# Shaping a minibinder for a WXG100 protein

The target is a WXG100 family type VII secretion target from Actinomycetes. Its site is a long, mostly helical surface of aliphatic and aromatic residues, interspersed with polar and charged ones.

Target sequence: MADGQFDIKPWELQGEGREFESISNDFARASMALSSGLEALGEPWGDDQIGEYFGTVYTGARDGIIESMDHLSEQIGKIGDGLQQMADAVSRTDEQLSAGLDQVY

The starting design, an 83-residue minibinder, lays two helices along this site: LKELRELMDIAADELEKLKYAAKALIPFVEIMIDKGKKKSDKGAKEVAKKIKSAISILSDIINIAEDAIKLIKRIAKLLKKFD

All structures here are computed, and every gain, loss or neutral effect is likewise an estimate rather than a measurement. Each trial applies a pair of edits to the template, the best binder so far, and is compared with it.

## The middle of helix 1 and its partner helix

What happens when L18Y and L25F put two rings on helix 1?

The modelled interaction is about as strong as before, so the template stays. Binder Y18 trades target F27 for S68, while F25 keeps target Y58 and I65 and adds L38, A61 and R62. Packing lost at binder E14 and A21 may offset that wider reach.

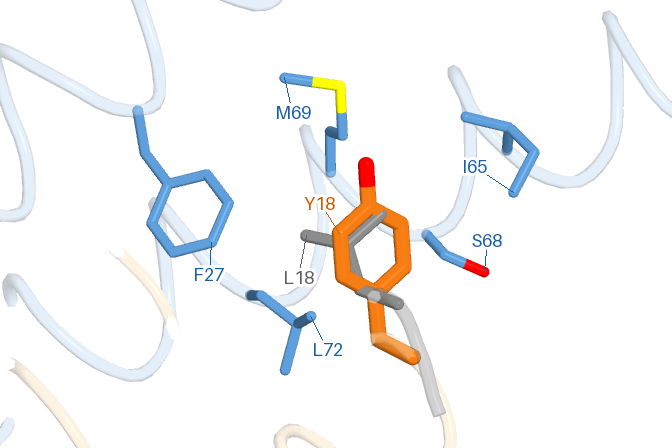
L18Y, with the old side chain gray, the new one orange, and target F27, I65, S68, M69 and L72 blue. These views use one predicted model apiece and draw its polar contacts as dashes; the description keeps to bonds found in a majority of the models.

And if L18Y comes with K35S instead?

The predicted loss is large, and the binder cannot be placed reliably. In the template, L18 sits among hydrophobic target residues and K35 lies against target W45. Since L18Y is tolerated alongside L25F, either shortening K35 is costly or the tyrosine needs F25 to compensate.

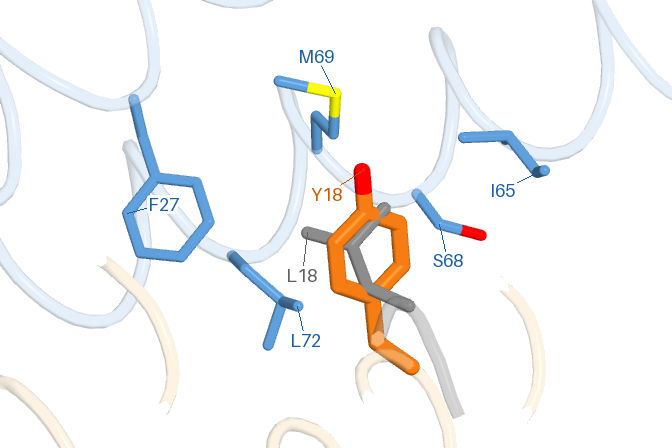
L18Y shown with target F27, I65, M69 and L72.

How does the binder respond to M8I on helix 1 and I64Y on helix 2?

Predicted affinity holds level, and neither edit is kept. Binder I8 meets target I79 just as methionine does. Y64 retains target D26 and F27 and adds A30, suggesting that a ring fits here without offering much.

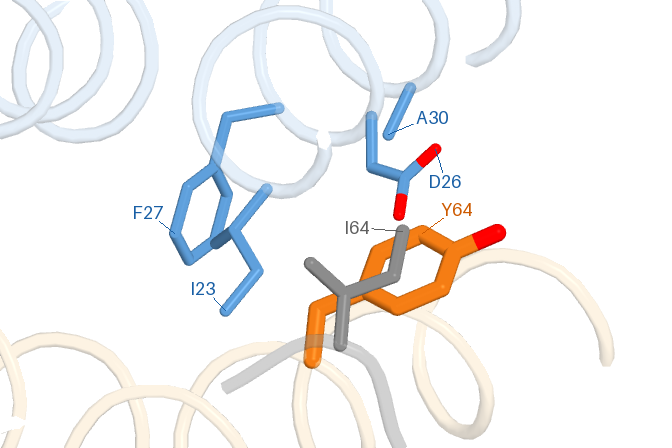
I64Y beside target I23, D26, F27 and A30.

What follows from M32A on helix 1 with I61N on helix 2?

The pair is predicted to destabilize the complex greatly, leaving no dependable binding arrangement. The template's M32 spans target L41, P44, W45, F54 and Y58, a cluster alanine probably cannot fill. Asparagine also brings a polar amide to where binder I61 meets target A30 and M69, so either edit could be responsible.

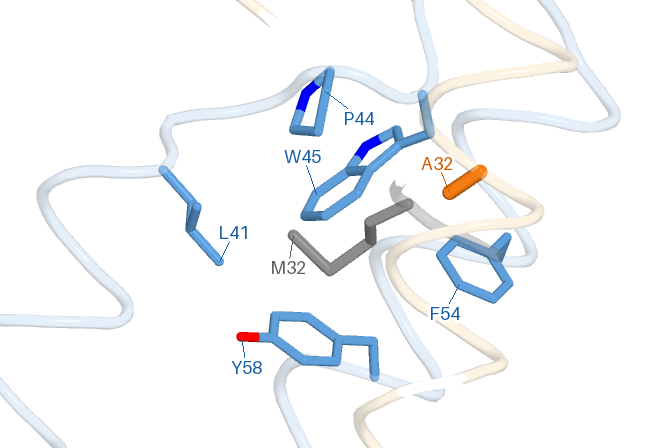
M32A, laid onto the earlier design's pose, with target L41, P44, W45, F54 and Y58.

What do L15Y and, late in helix 2, L78I do?

They are expected to reduce affinity. Binder Y15 keeps target L72 but exchanges F27 for I76, and neighbouring binder E14 loses its hydrogen bond to target H71. Position 78 shifts from the target's hydrophobic I8 to its charged E12. Both edits plausibly disturb well-matched leucine packing.

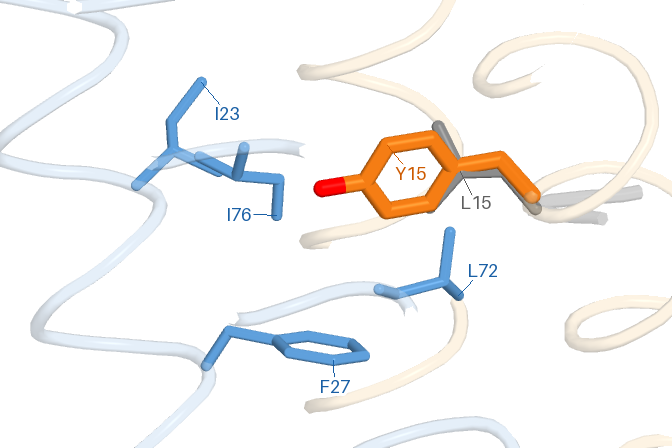
L15Y among target I23, F27, L72 and I76.

Does pairing L25F with K50F, early in helix 2, make a difference?

Hardly any is predicted, and the template stands. Binder F25 again reaches target L38, A61 and R62. F50 cannot make lysine's hydrogen bond to the backbone of target A40 and also leaves target L41, which binder V47 now touches. The effects may cancel.

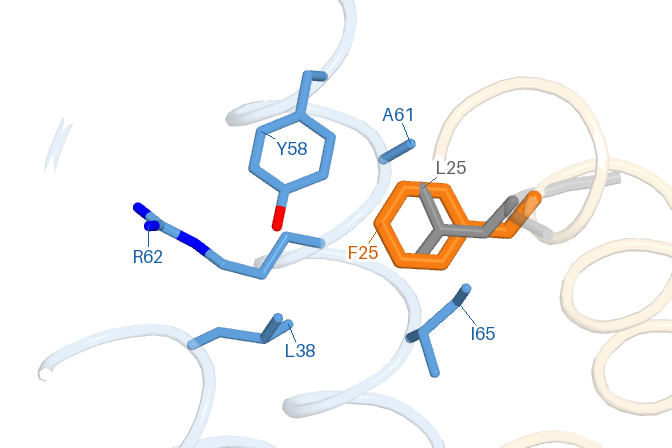
L25F with target L38, Y58, A61, R62 and I65.

## The ends of the interface and the aromatic patches

Where do I61P and F82Y, both on helix 2, leave the design?

Its modelled stability is about the same, so neither is adopted. Binder P61 keeps target M69 but loses A30, and Y82 keeps target I8 but loses M86 and V90. Proline also tends to disrupt helices, and the contacts do not explain this tolerance.

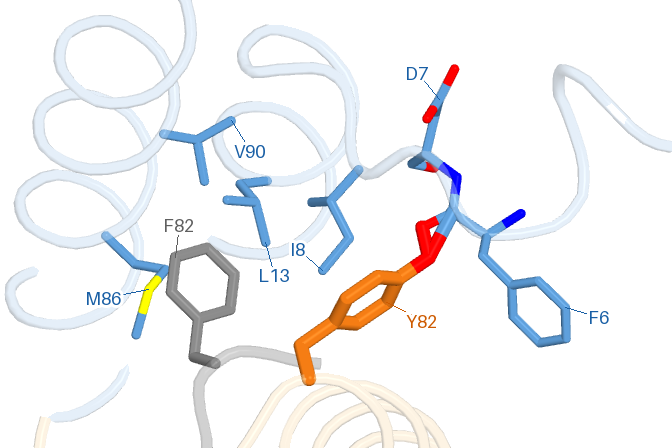
F82Y near target F6, I8, M86 and V90.

What about F28N on helix 1 with A65I on helix 2?

The modelled interaction gets weaker. Binder F28 rests against target F54, V57 and Y58, whereas N28 finds no lasting partner. I65 fits more closely against target F27 than alanine does, but this apparently cannot make up for uncovering a hydrophobic patch.

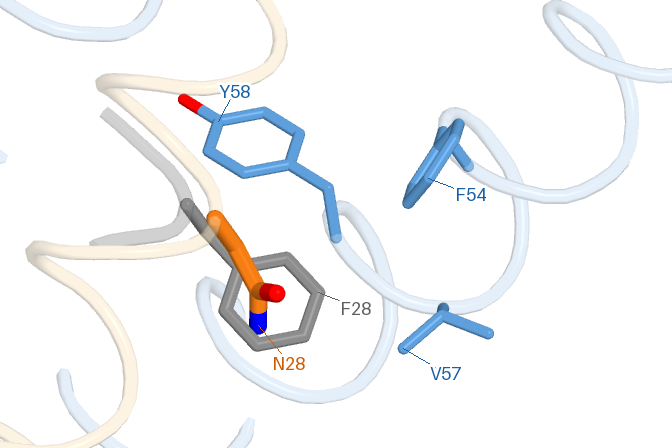
F28N facing target F54, V57 and Y58.

How does helix 1 take the added bulk of L4W and A21Y?

The result is a predicted loss. Binder W4 still touches target I79 and G82, Y21 still touches target I65, and binder K35 gains a salt bridge to target D48. The larger rings find no new partners, but the contacts offer no clear cause for the decline.

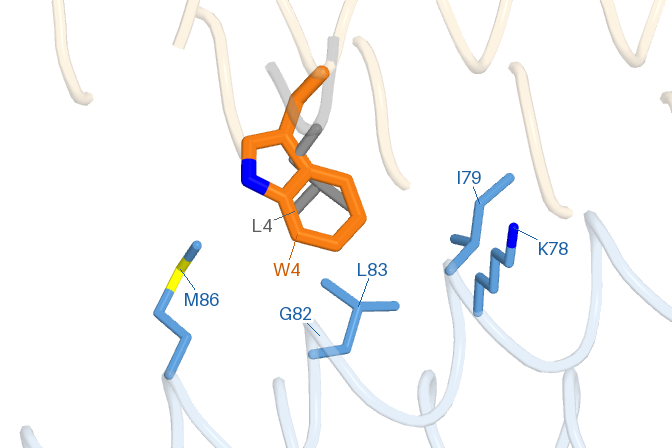
L4W alongside target K78, I79, G82, L83 and M86.

What comes of the polar edits V29T and F82E?

Expected affinity is essentially unchanged, and the template remains. Binder T29 turns a glancing contact with target Y58 into packing and a hydrogen bond. Binder F82 covers target I8, M86 and V90, while E82 only grazes that region. New polar links, including binder E14 to target S68 and binder K35 to target D48, may compensate.

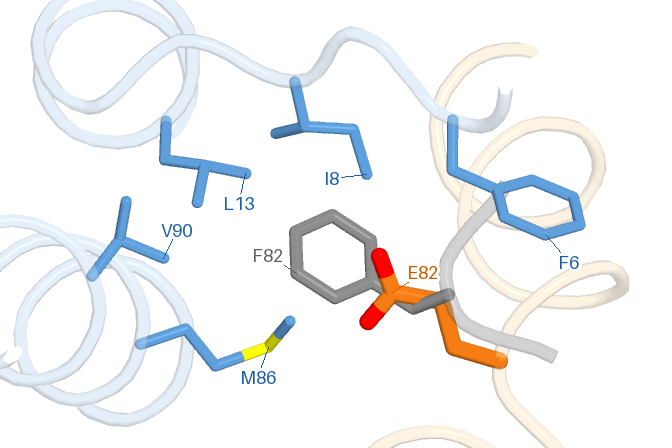
F82E with target F6, I8, L13, M86 and V90.

What if L15R and L25N replace two leucines on helix 1?

A large predicted loss follows, with no trustworthy placement of the binder. In the template, L15 contacts target F27 and L72, and L25 contacts target Y58 and I65. Burying a charge and an amide against those surfaces is probably costly, though their shares cannot be separated.

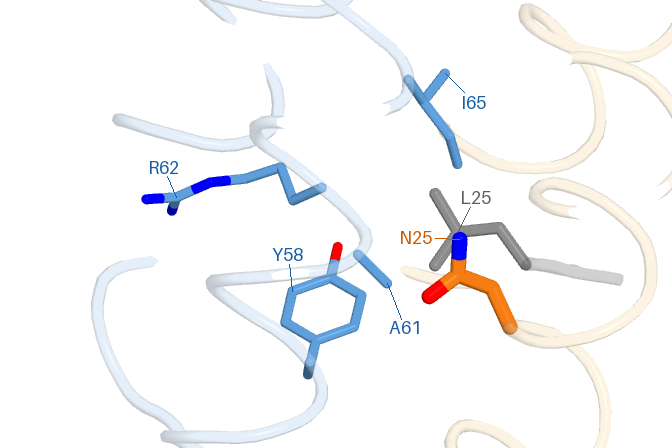
L25N shown with target Y58, A61, R62 and I65.

How do F28L on helix 1 and I72K on helix 2 fare?

The predicted effect is neutral, and both are set aside. Binder L28 holds target F54 while giving up V57 and Y58, and K72 retains only a trace of isoleucine's contact with target F20. Unlike asparagine, leucine stays on its patch, suggesting that position 28 needs hydrophobic character more than a ring.

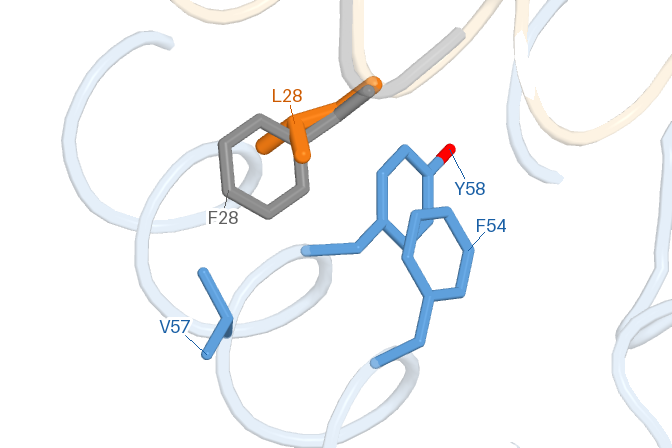
F28L next to target F54, V57 and Y58.

What does exchanging side chains through L71F and F82L do to helix 2?

It is predicted to destabilize the complex. Binder F71 adds target I23 to E19 and F20, L82 loses target V90, and binder E14 loses packing against target H71. Other edits at 82 shed more contact without a net penalty, so a poor fit of the ring at 71 is plausible, though unproven.

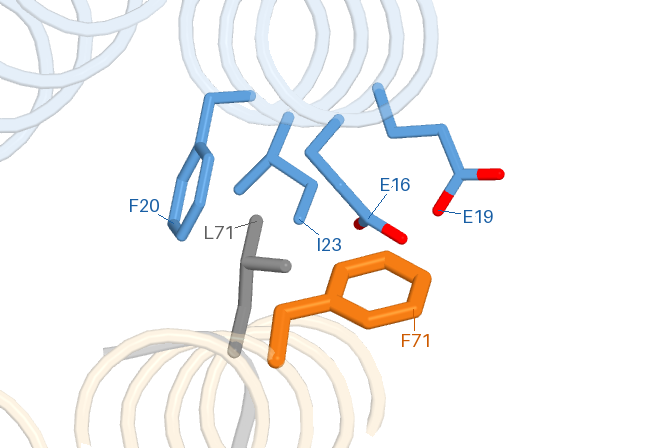
L71F among target E16, E19, F20 and I23.

## The core and its polar borders

Do K50N and I57L, both on helix 2, shift the balance?

The modelled interaction stays much as it is, as does the template. Binder N50 preserves the hydrogen bond to the backbone of target A40 and the packing with A40 and L41. L57 covers target A33 and L34 as isoleucine does, so both replacements seem to do the same jobs.

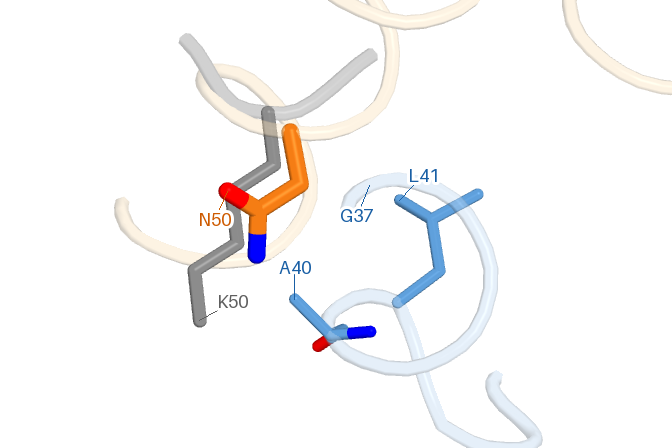
K50N beside target G37, A40 and L41.

What happens when L25F is joined by I64R?

This is a predicted gain, and both edits enter the template. Binder F25 again spreads across target L38, Y58, A61, R62 and I65. Where binder I64 simply leans on target D26 and F27, R64 forms salt bridges with target E19 and D26 and lies along I23 and F27, although binder R74 gives up its own bridge to E19.

Since the earlier L25F pairs are neutral, arginine's match to this acidic border may be the difference, but no trial tests it alone.

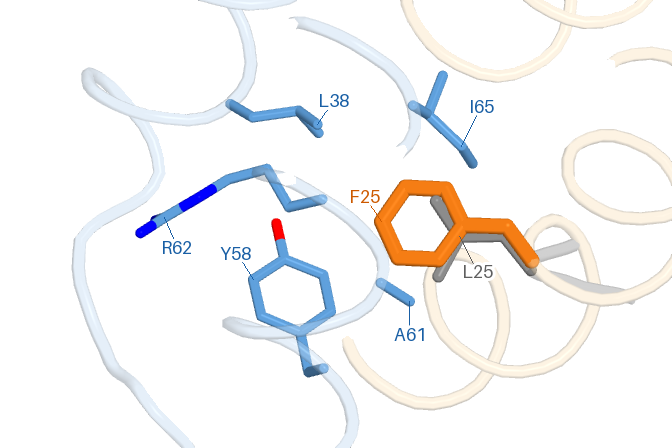
L25F amid target L38, Y58, A61, R62 and I65.

On this template, what is the effect of A11T and F28L in helix 1?

They are expected to enhance affinity, and both are carried forward. Binder A11 only brushes target L72 and I79, whereas T11 settles against I79 and hydrogen-bonds to target Q75, as binder E14 now also does. L28 keeps target F54 and trades V57 for Y58. The new bonds to Q75 are a plausible cause, but leucine may also suit its place beside binder F25.

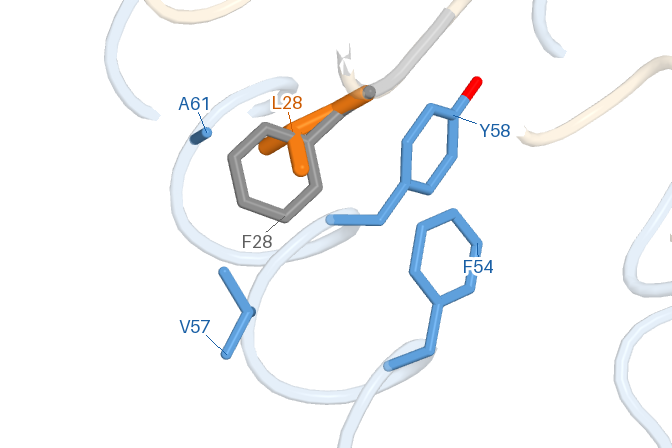
F28L with target F54, V57, Y58 and A61.

## The whole interface

The best design carries A11T, L25F, F28L and I64R, a large predicted gain over the start, and its interface is modelled with confidence.

Final sequence: LKELRELMDITADELEKLKYAAKAFIPLVEIMIDKGKKKSDKGAKEVAKKIKSAISILSDIINRAEDAIKLIKRIAKLLKKFD

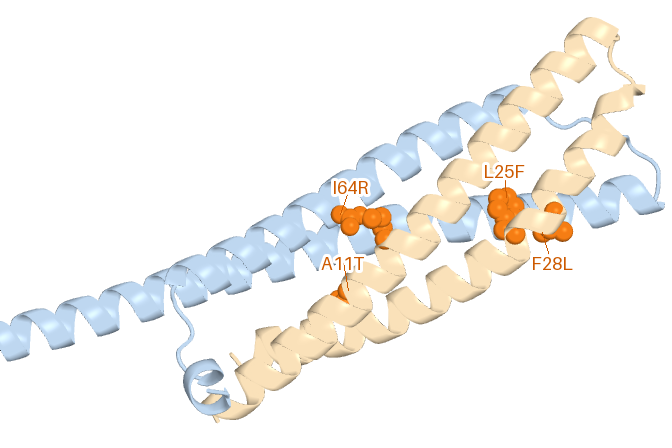
The final complex, with the target pale blue, the binder pale orange and side chains that differ from the start as orange spheres.

What does this target want from a binder?

The predictions favor a continuous hydrophobic face. On helix 1, that means leucines at 15 and 18 against target F27 and L72, phenylalanine or leucine at 25 and 28 around target Y58, and methionine at 32 reaching toward target W45 and F54. On helix 2, I57, I61, L71 and L78 extend the face.

Along the borders, they favor polar side chains with specific partners: binder T11 and E14 for target Q75 and H71, and binder R64 and R74 for target E16, E19 and D26. Binder positions 50 and 82 appear more permissive.

They disfavor pairs of edits that put polar residues at binder positions 15, 25 or 28, shorten M32 or K35, or add rings at 4, 21 or 71. Because every edit comes with a partner, each of these warnings about a single position remains an inference.